Interviewer: The target is the protein component of ribonuclease P from Betaproteobacteria, and the binder is a nanobody, numbered sequentially along its chain rather than by an antibody scheme.

The target sequence is: MRTVRLTKPAQFEAVLAGGRRTGSRCFLARALPNAGAGPRLGLIVGKKVAPRAVDRNRVRRLVRIVHRQLAVELDALDVVVQLRDSPRSRDNAALFKELQELLRGLLTSGGT

The starting nanobody is: EVQLVESGGGLVQPGGSLRLSCAASGSISSNYFMAWYRQAPGKGRELVAGISSDGSIRYADSVKGRFTISRDNAKNTLYLQMNSLRPEDTAVYYCAFYDINPADEDWDLYWGQGTLVTVSS

Backbone model:
């Protein structure tokens, strides 16, 4: 399956405007159903929250890995993940677990 | 880098009108959207209205028919005309600019300082 990114302003804006949200210590996520386009991911990794490029690249890689791992479960969703607090106090294992819980939280509204 | 400066907030009676402005400066790509958000006391920031680089416009349901977003491309200025204002519209209004970073395929997000709108009888 090809990697699909939210790169069109209208798609990105739609998720921000109407997507259901969930949060964690370092992240905010929103998800909006799409028309069967498969799982798509948009990222916001701002310099104010993570001034160092190494931290921003670490976050991008981890989010993309977790999103790909959950791609079947996130099928037909446009997801935006925003970094909202510094990742420097958290190692990769902690961020990975946090992101898994965050993205799985986007699925709980439809389940028992 | 983009800088955003909001203006036009103030105190107004219910039923009144205000026009907010957001002047954008700096490097602006061809693939972006600009938006107004608001944050009431004790609440999170919410989208009010947005306009993308292709001219597509969105409104929050709570403001449809009362608020109008527009953009002056020559001045890189975003406007929000707010009519029929209600006490629940009281908030700090923020201009936001979202720009896609082609190298990393993520979004750069810029915020203005905010402008306070108070609707009180």
């Amino acid at each position: 399956m090809r990697t699909v990114r939210l790169t069109k302003p209208a798609q990105f804006e739609a998720v921000l405007a109407g997507g259901r949200r969930t949060g964690s210590r370092c992240f905010l996520a929103r998800a909006l159903p799409n028309a069967g386009a498969g799982p798509r991911l948009g990222l916001i990794v701002g310099k104010k929250v993570a001034p160092r490029a190494v931290d921003r690249n670490r976050v991008r890689r981890l989010v993309r890995i977790v999103h790909r791992q959950l791609a079947v479960e996130l099928d037909a969703l446009d997801v935006v993940v925003q970094l909202r607090d510094s990742p420097r106090s958290r190692d990769n294992a902690a961020l990975f677990k946090e992101l898994q819980e965050l993205l799985r939280g986007l699925l709980t509204s439809g389940g028992t | 880098e983009v800088q955003l400066v909001e203006s036009g907030g103030g105190l107004v009676q219910p039923g009144g009108s205000l026009r907010l402005s957001c002047a954008a400066s700096g490097s602006i790509s061809s693939n972006y959207f600009m938006a107004w958000y608001r944050q009431a006391p004790g609440k999170g920031r919410e989208l009010v209205a947005g306009i993308s680089s292709d001219g597509s416009i969105r409104y929050a349901d709570s403001v449809k028919g009362r608020f109008t977003i527009s953009r002056d491309n020559a001045k890189n200025t975003l406007y929000l005309q707010m009519n029929s204002l209600r006490p629940e519209d009281t908030a700090v209004y923020y201009c936001a600019f979202y720009d896609i970073n082609p190298a990393d395929e993520d979004w750069d997000l810029y915020w203005g300082q905010g402008t306070l709108v108070t609707v009180s009888s």

Where is the site?

Designer: It spans the target's loop from Arg5 to Lys8, the helix from Pro9 to Ala17, a strand carrying Leu43 and Ile44, and a helix bearing Arg60 and Arg64. Every structure and outcome here is a computed prediction, untested by experiment. Each trial is compared with the parent sequence, the best design up to that point.

Interviewer: Does changing the binder's arginine 58 to lysine make it a weaker binder?

Designer: Yes, much weaker, by prediction. Arg58 in CDR2 lies against the target's Glu13 and Ala14, and with lysine no reliable complex emerges. Charge is conserved, so arginine's reach or flat guanidinium group may matter.

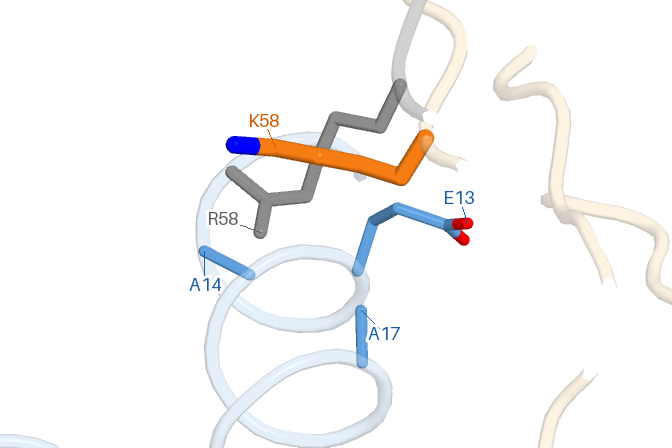
Arginine 58 to lysine beside Glu13, Ala14 and Ala17, with the old side chain gray, the new one orange and target residues blue. Here and below, any dashes link polar atoms that lie close in one sampled model; the discussion ignores those that don't recur across predictions.

Interviewer: Say whether tyrosine 32 to arginine raises binding.

Designer: It doesn't; predicted binding falls sharply. Tyr32 in CDR1 only grazes the target's Pro9, yet the variant has no dependable placement. So slight a contact doesn't explain the loss, though the ring might support its own loop.

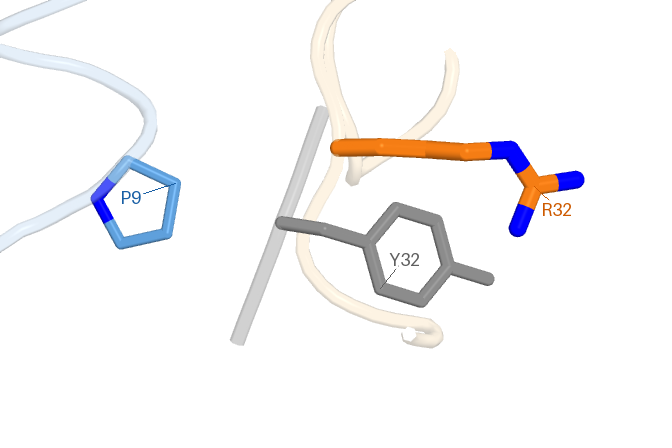
Tyrosine 32 to arginine near the target's Pro9.

Interviewer: Evaluate tyrosine 98 to phenylalanine together with aspartate 104 to lysine.

Designer: Predicted affinity decreases greatly. In CDR3, Tyr98 rests on the target's Phe12 and Leu16, while Asp104 forms a salt bridge with its Arg60. The variant cannot be placed with confidence. Lysine may be repelled by Arg60, or the tyrosine hydroxyl may be missed; this trial can't separate the two.

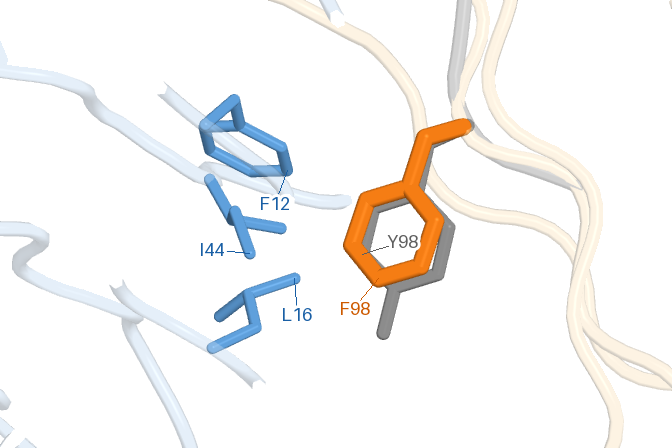
Tyrosine 98 to phenylalanine, laid onto the parent's pose, with the target's Phe12, Leu16 and Ile44.

Interviewer: Is phenylalanine 33 to methionine, with serine 52 to threonine, predicted to strengthen or weaken binding?

Designer: To strengthen it greatly, and this becomes the parent sequence. In CDR1, Phe33 meets only the target's Glu13, whereas Met33 also reaches Phe12 and Leu16. In CDR2, Thr52 keeps serine's contact with Pro9 and adds Glu13. The binder's Ile51 backbone and Ser56 now hydrogen-bond to Glu13, and Ser56 touches Ala10. A flexible methionine and an extra methyl group plausibly fit the helix more closely, but neither can be credited alone.

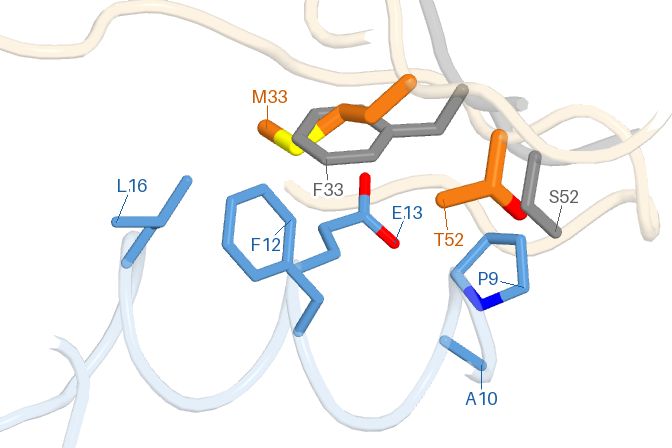
Phenylalanine 33 to methionine and serine 52 to threonine, with the target's Pro9, Ala10, Phe12, Glu13 and Leu16.

Interviewer: Which direction does binding move with tyrosine 98 to valine?

Designer: Steeply downward, in the model. Tyr98 in this parent covers the target's Phe12, Leu16 and Ile44, and valine yields no trustworthy pose. It is probably too short to span that hydrophobic patch.

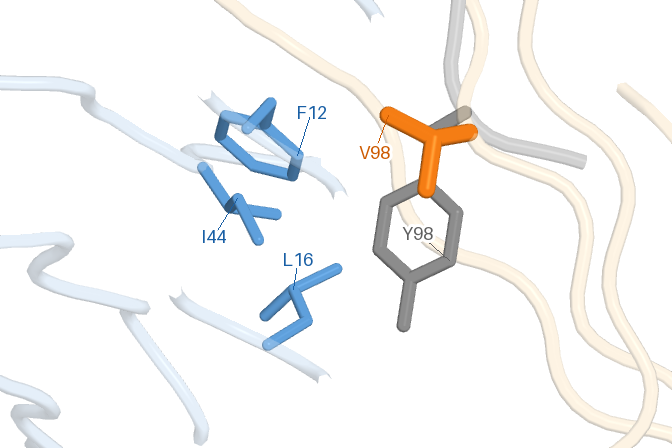
Tyrosine 98 to valine beside the target's Phe12, Leu16 and Ile44.

Interviewer: Is binding preserved with aspartate 104 to asparagine?

Designer: Yes, it is predicted to be essentially preserved, and the parent stays. Asn104 gives up the packing and salt bridge with the target's Arg60 but keeps its backbone hydrogen bond to Arg64. The binder's Arg58 gains a salt bridge with Glu13, which may compensate. A negative charge at 104 appears dispensable.

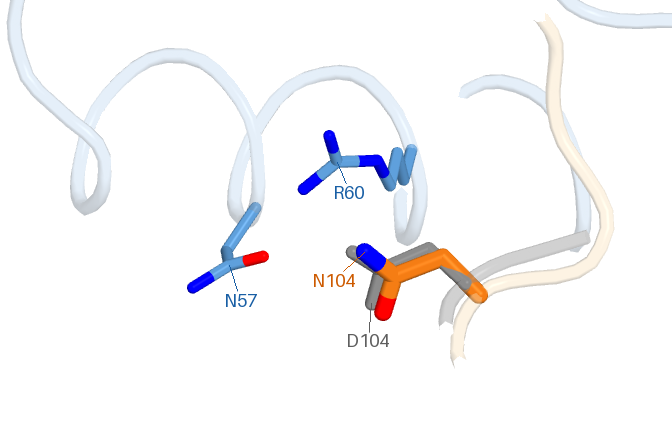
Aspartate 104 to asparagine near the target's Asn57 and Arg60.

Interviewer: I wonder whether tyrosine 98 to isoleucine makes a weaker binder.

Designer: Yes, a weaker one is predicted. Ile98 keeps the target's Phe12 and touches Glu13, but loses Leu16 and Ile44. The binder's Tyr37, Leu47 and Arg58 make new interactions with Glu13, while Met33 leaves Phe12 and Leu16 and Ile51 loses its hydrogen bond. Hydrophobic character without the ring's reach seems insufficient.

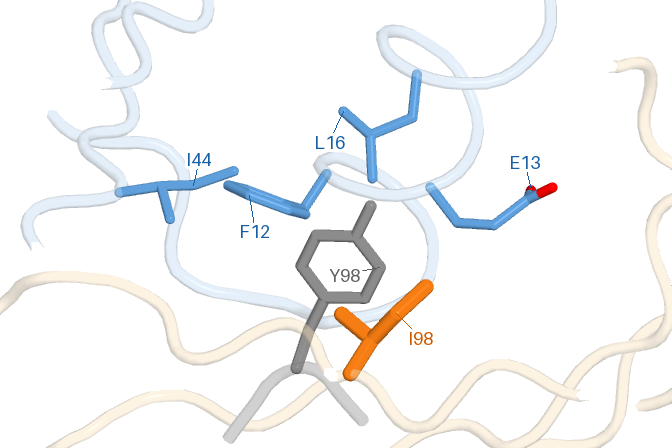
Tyrosine 98 to isoleucine with the target's Phe12, Glu13, Leu16 and Ile44.

Interviewer: Say whether tyrosine 98 to serine raises binding.

Designer: It doesn't; it lowers predicted binding by a wide margin. Ser98 makes no lasting contact and the nanobody shifts. Its Arg58 pairs with the target's Glu13, but Met33 loses Leu16, Ile51 loses Glu13 and Ser56 loses Ala10. A small polar side chain presumably leaves the hydrophobic patch uncovered.

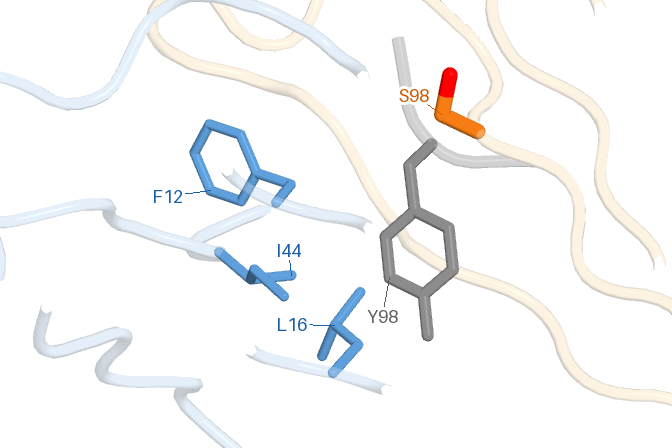
Tyrosine 98 to serine beside the target's Phe12, Leu16 and Ile44.

Interviewer: Evaluate the effect of glycine 50 to asparagine.

Designer: There is no discernible effect on predicted affinity, so it isn't kept. Gly50 in CDR2 just brushes the target's Glu13, while Asn50 packs against it and forms a hydrogen bond. Other gains include salt bridges from the binder's Glu1 to Lys47 and Arg58 to Glu13. But Ile51 loses its bond to Glu13, Met33 loses Leu16 and Leu47 loses Ala17, so the changes seem to cancel.

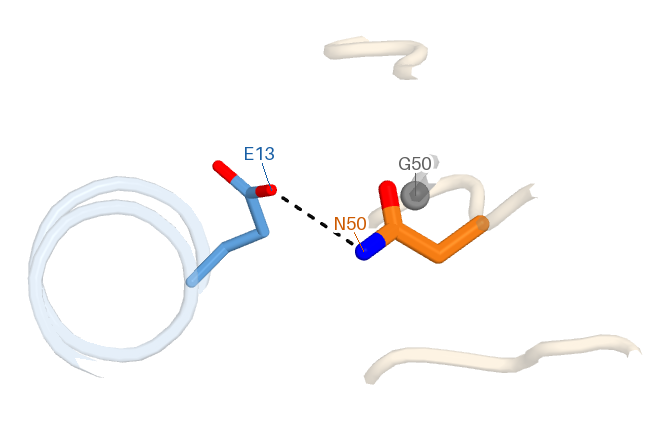
Glycine 50 to asparagine beside the target's Glu13.

Interviewer: Is aspartate 54 to glycine predicted to strengthen or weaken binding?

Designer: Neither; predicted binding stays about the same, and the parent stands. Asp54 in CDR2 only skims the target's Pro9 and Ala10. Glycine drops those contacts, and the binder's Ser56 leaves Ala10, suggesting that this edge contributes little in this parent.

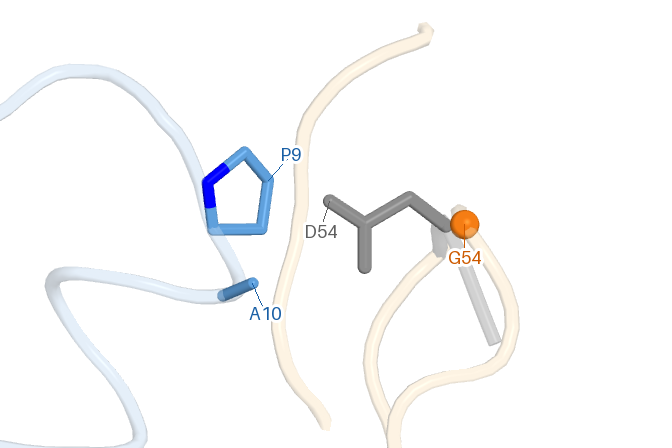
Aspartate 54 to glycine near the target's Pro9 and Ala10.

Interviewer: Which direction does binding move with aspartate 54 to tryptophan?

Designer: Far downward, by prediction. The light touch on the target's Pro9 and Ala10 gives way to a complex too uncertain to interpret. Since glycine is tolerated, excess bulk is a likelier cause than lost charge.

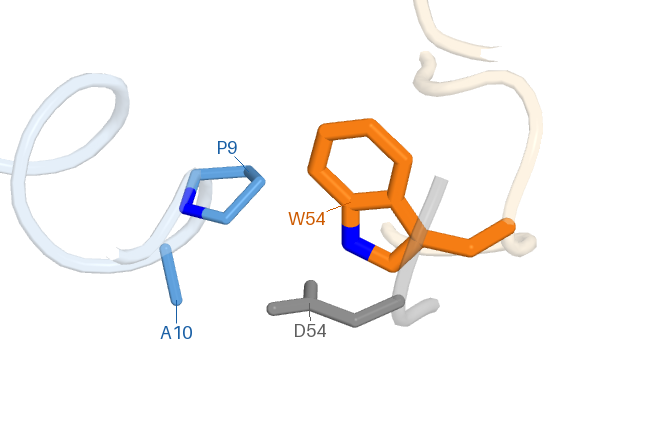
Aspartate 54 to tryptophan near the target's Pro9 and Ala10.

Interviewer: Is binding preserved with asparagine 31 to phenylalanine?

Designer: No, the model has it greatly reduced. Asn31 in CDR1 sits against the target's Pro9, and phenylalanine leaves no convincing pose. The ring may crowd that spot, and it cannot hydrogen-bond to the Thr7 backbone as asparagine does in the starting design.

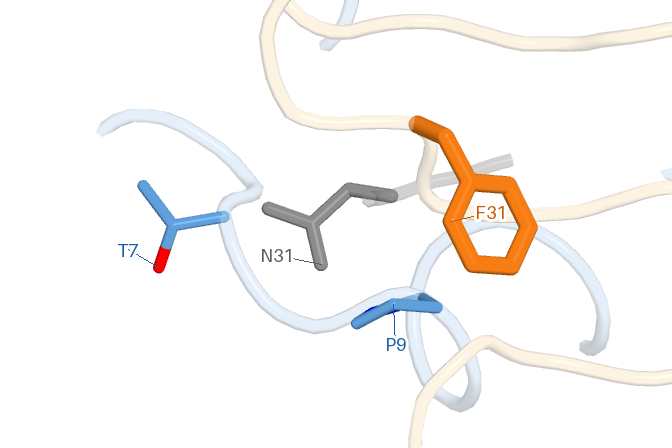
Asparagine 31 to phenylalanine with the target's Thr7 and Pro9.

Interviewer: Does glycine 50 to asparagine, combined with arginine 58 to leucine, make a weaker binder?

Designer: Yes, predicted binding is far weaker. Arg58 spans the target's Glu13, Ala14 and Ala17, but leucine reaches only Ala17. Asn50 touches Glu13 without a hydrogen bond, and the binder's Met33, Ile51 and Ser56 each lose a contact. Asn50 alone is neutral, which points to the loss of arginine, at least in this combination.

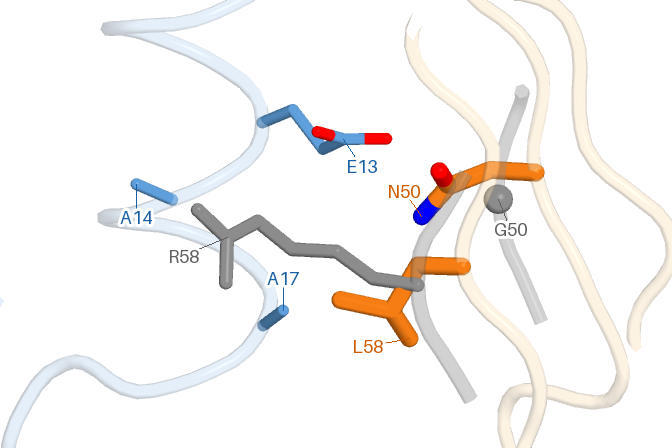
Arginine 58 to leucine and glycine 50 to asparagine, with the target's Glu13, Ala14 and Ala17.

Interviewer: Say whether aspartate 99 to glutamate raises binding.

Designer: It does in the prediction, and this becomes the parent sequence. Neither side chain at this CDR3 position steadily touches the target. Elsewhere, the binder's Asp54 settles onto Pro9 and Ala10 and hydrogen-bonds to the Ala10 backbone. The effect looks indirect, and the contacts don't show how it arises.

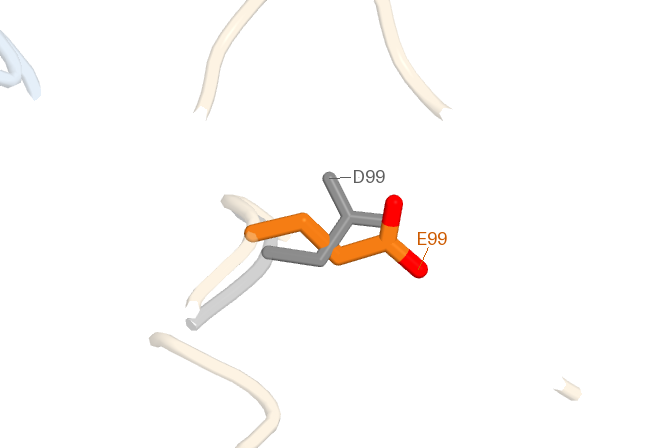
Aspartate 99 to glutamate, with no target residue close enough to be drawn.

Interviewer: Evaluate tyrosine 32 to leucine together with threonine 52 to asparagine.

Designer: Computed affinity decreases sharply. Leu32 loses tyrosine's faint contact with the target's Pro9, and Asn52 merely grazes Pro9 and Glu13, where threonine packs. The nanobody repositions: its Met33 trades Phe12 and Leu16 for Pro9, and Leu47 leaves Ala17. New contacts from its Tyr98 to Glu13 and Glu1 to Lys48 apparently don't compensate. Either substitution could be responsible.

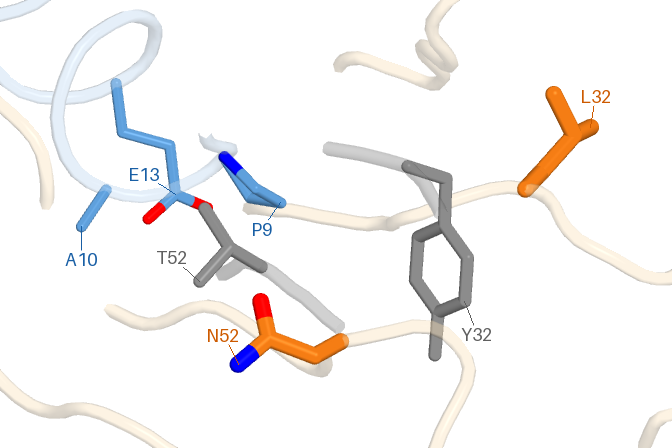
Threonine 52 to asparagine and tyrosine 32 to leucine, with the target's Pro9, Ala10 and Glu13.

Interviewer: Is serine 56 to arginine, with arginine 58 to tyrosine, predicted to strengthen or weaken binding?

Designer: To weaken it greatly. Arg56 still touches the target's Ala10 but lacks serine's hydrogen bond to Glu13. Tyr58 keeps Glu13 and Ala17 but loses Ala14. The binder's Ile51 also loses Glu13, Met33 loses Phe12 and Asp54 stops packing on Ala10. Disrupted bonding around Glu13 may explain it, though neither substitution is isolated.

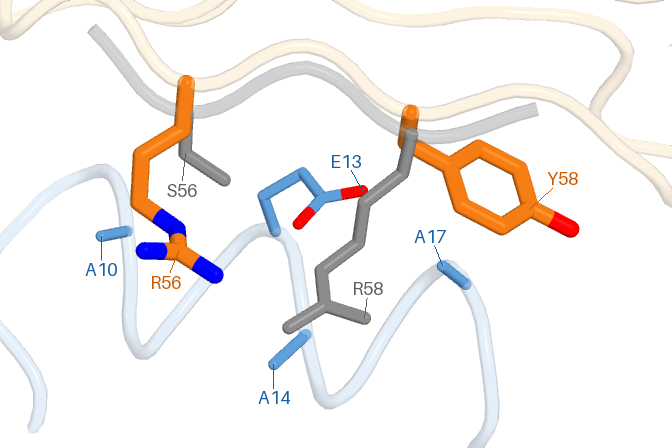
Arginine 58 to tyrosine and serine 56 to arginine, with the target's Ala10, Glu13, Ala14 and Ala17.

Interviewer: Which direction does binding move with isoleucine 100 to phenylalanine?

Designer: Upward, in the model, and the substitution is kept. Both side chains rest on the target's Thr7 from CDR3. With phenylalanine, the binder's Asn31 regains its hydrogen bond to the Thr7 backbone, and the Glu105 backbone bonds to Arg64. The broader ring may seat the loops better.

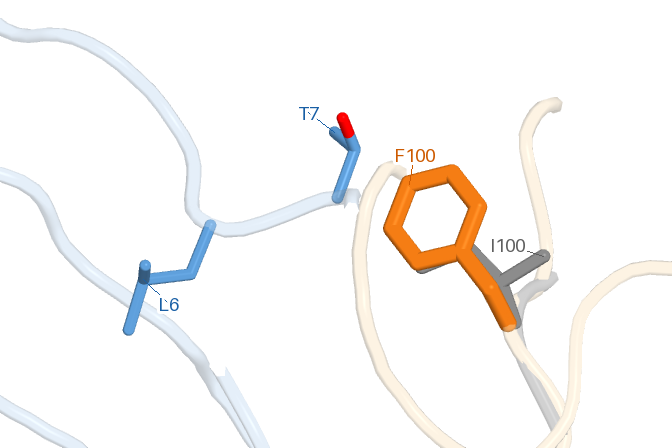
Isoleucine 100 to phenylalanine beside the target's Leu6 and Thr7.

Interviewer: Which design is best overall?

Designer: The one carrying Met33, Thr52, Glu99 and Phe100, which is predicted to bind far better than the start and has a confidently modelled interface.

Its sequence is: EVQLVESGGGLVQPGGSLRLSCAASGSISSNYMMAWYRQAPGKGRELVAGITSDGSIRYADSVKGRFTISRDNAKNTLYLQMNSLRPEDTAVYYCAFYEFNPADEDWDLYWGQGTLVTVSS

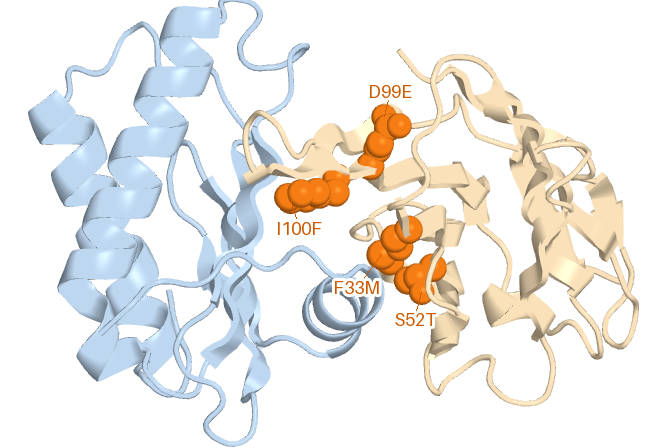
The final complex, with the target pale blue, the binder pale orange and side chains that differ from the start as orange spheres.

Interviewer: What does this target want from a binder?

Designer: The predictions favor close coverage of its first helix. On the binder, that means a large ring, Tyr98, over the target's Phe12, Leu16 and Ile44, and the pairing of flexible Met33 with compact Thr52. They favor long Arg58 along Glu13, Ala14 and Ala17, with Ser56 and the Ile51 backbone hydrogen-bonding to Glu13. Near the target's Thr7 and Pro9, they favor small polar Asn31 and aromatic Phe100, while Glu99 seems to help indirectly.

The binder's Trp107 grips the target from Leu6 to Phe12 and pairs backbones with Leu43, and its Glu105 and Asp106 form salt bridges with Arg5 and Arg60. No trial varies these three, so their importance is inferred from contacts alone.

The predictions tolerate Asn50, Gly54 or Asn104 individually. They argue against shrinking Tyr98, replacing Arg58 or Tyr32, and putting bulky rings at 31 or 54, and they rarely reward new contacts that cost the packing on the target's Phe12 and Leu16.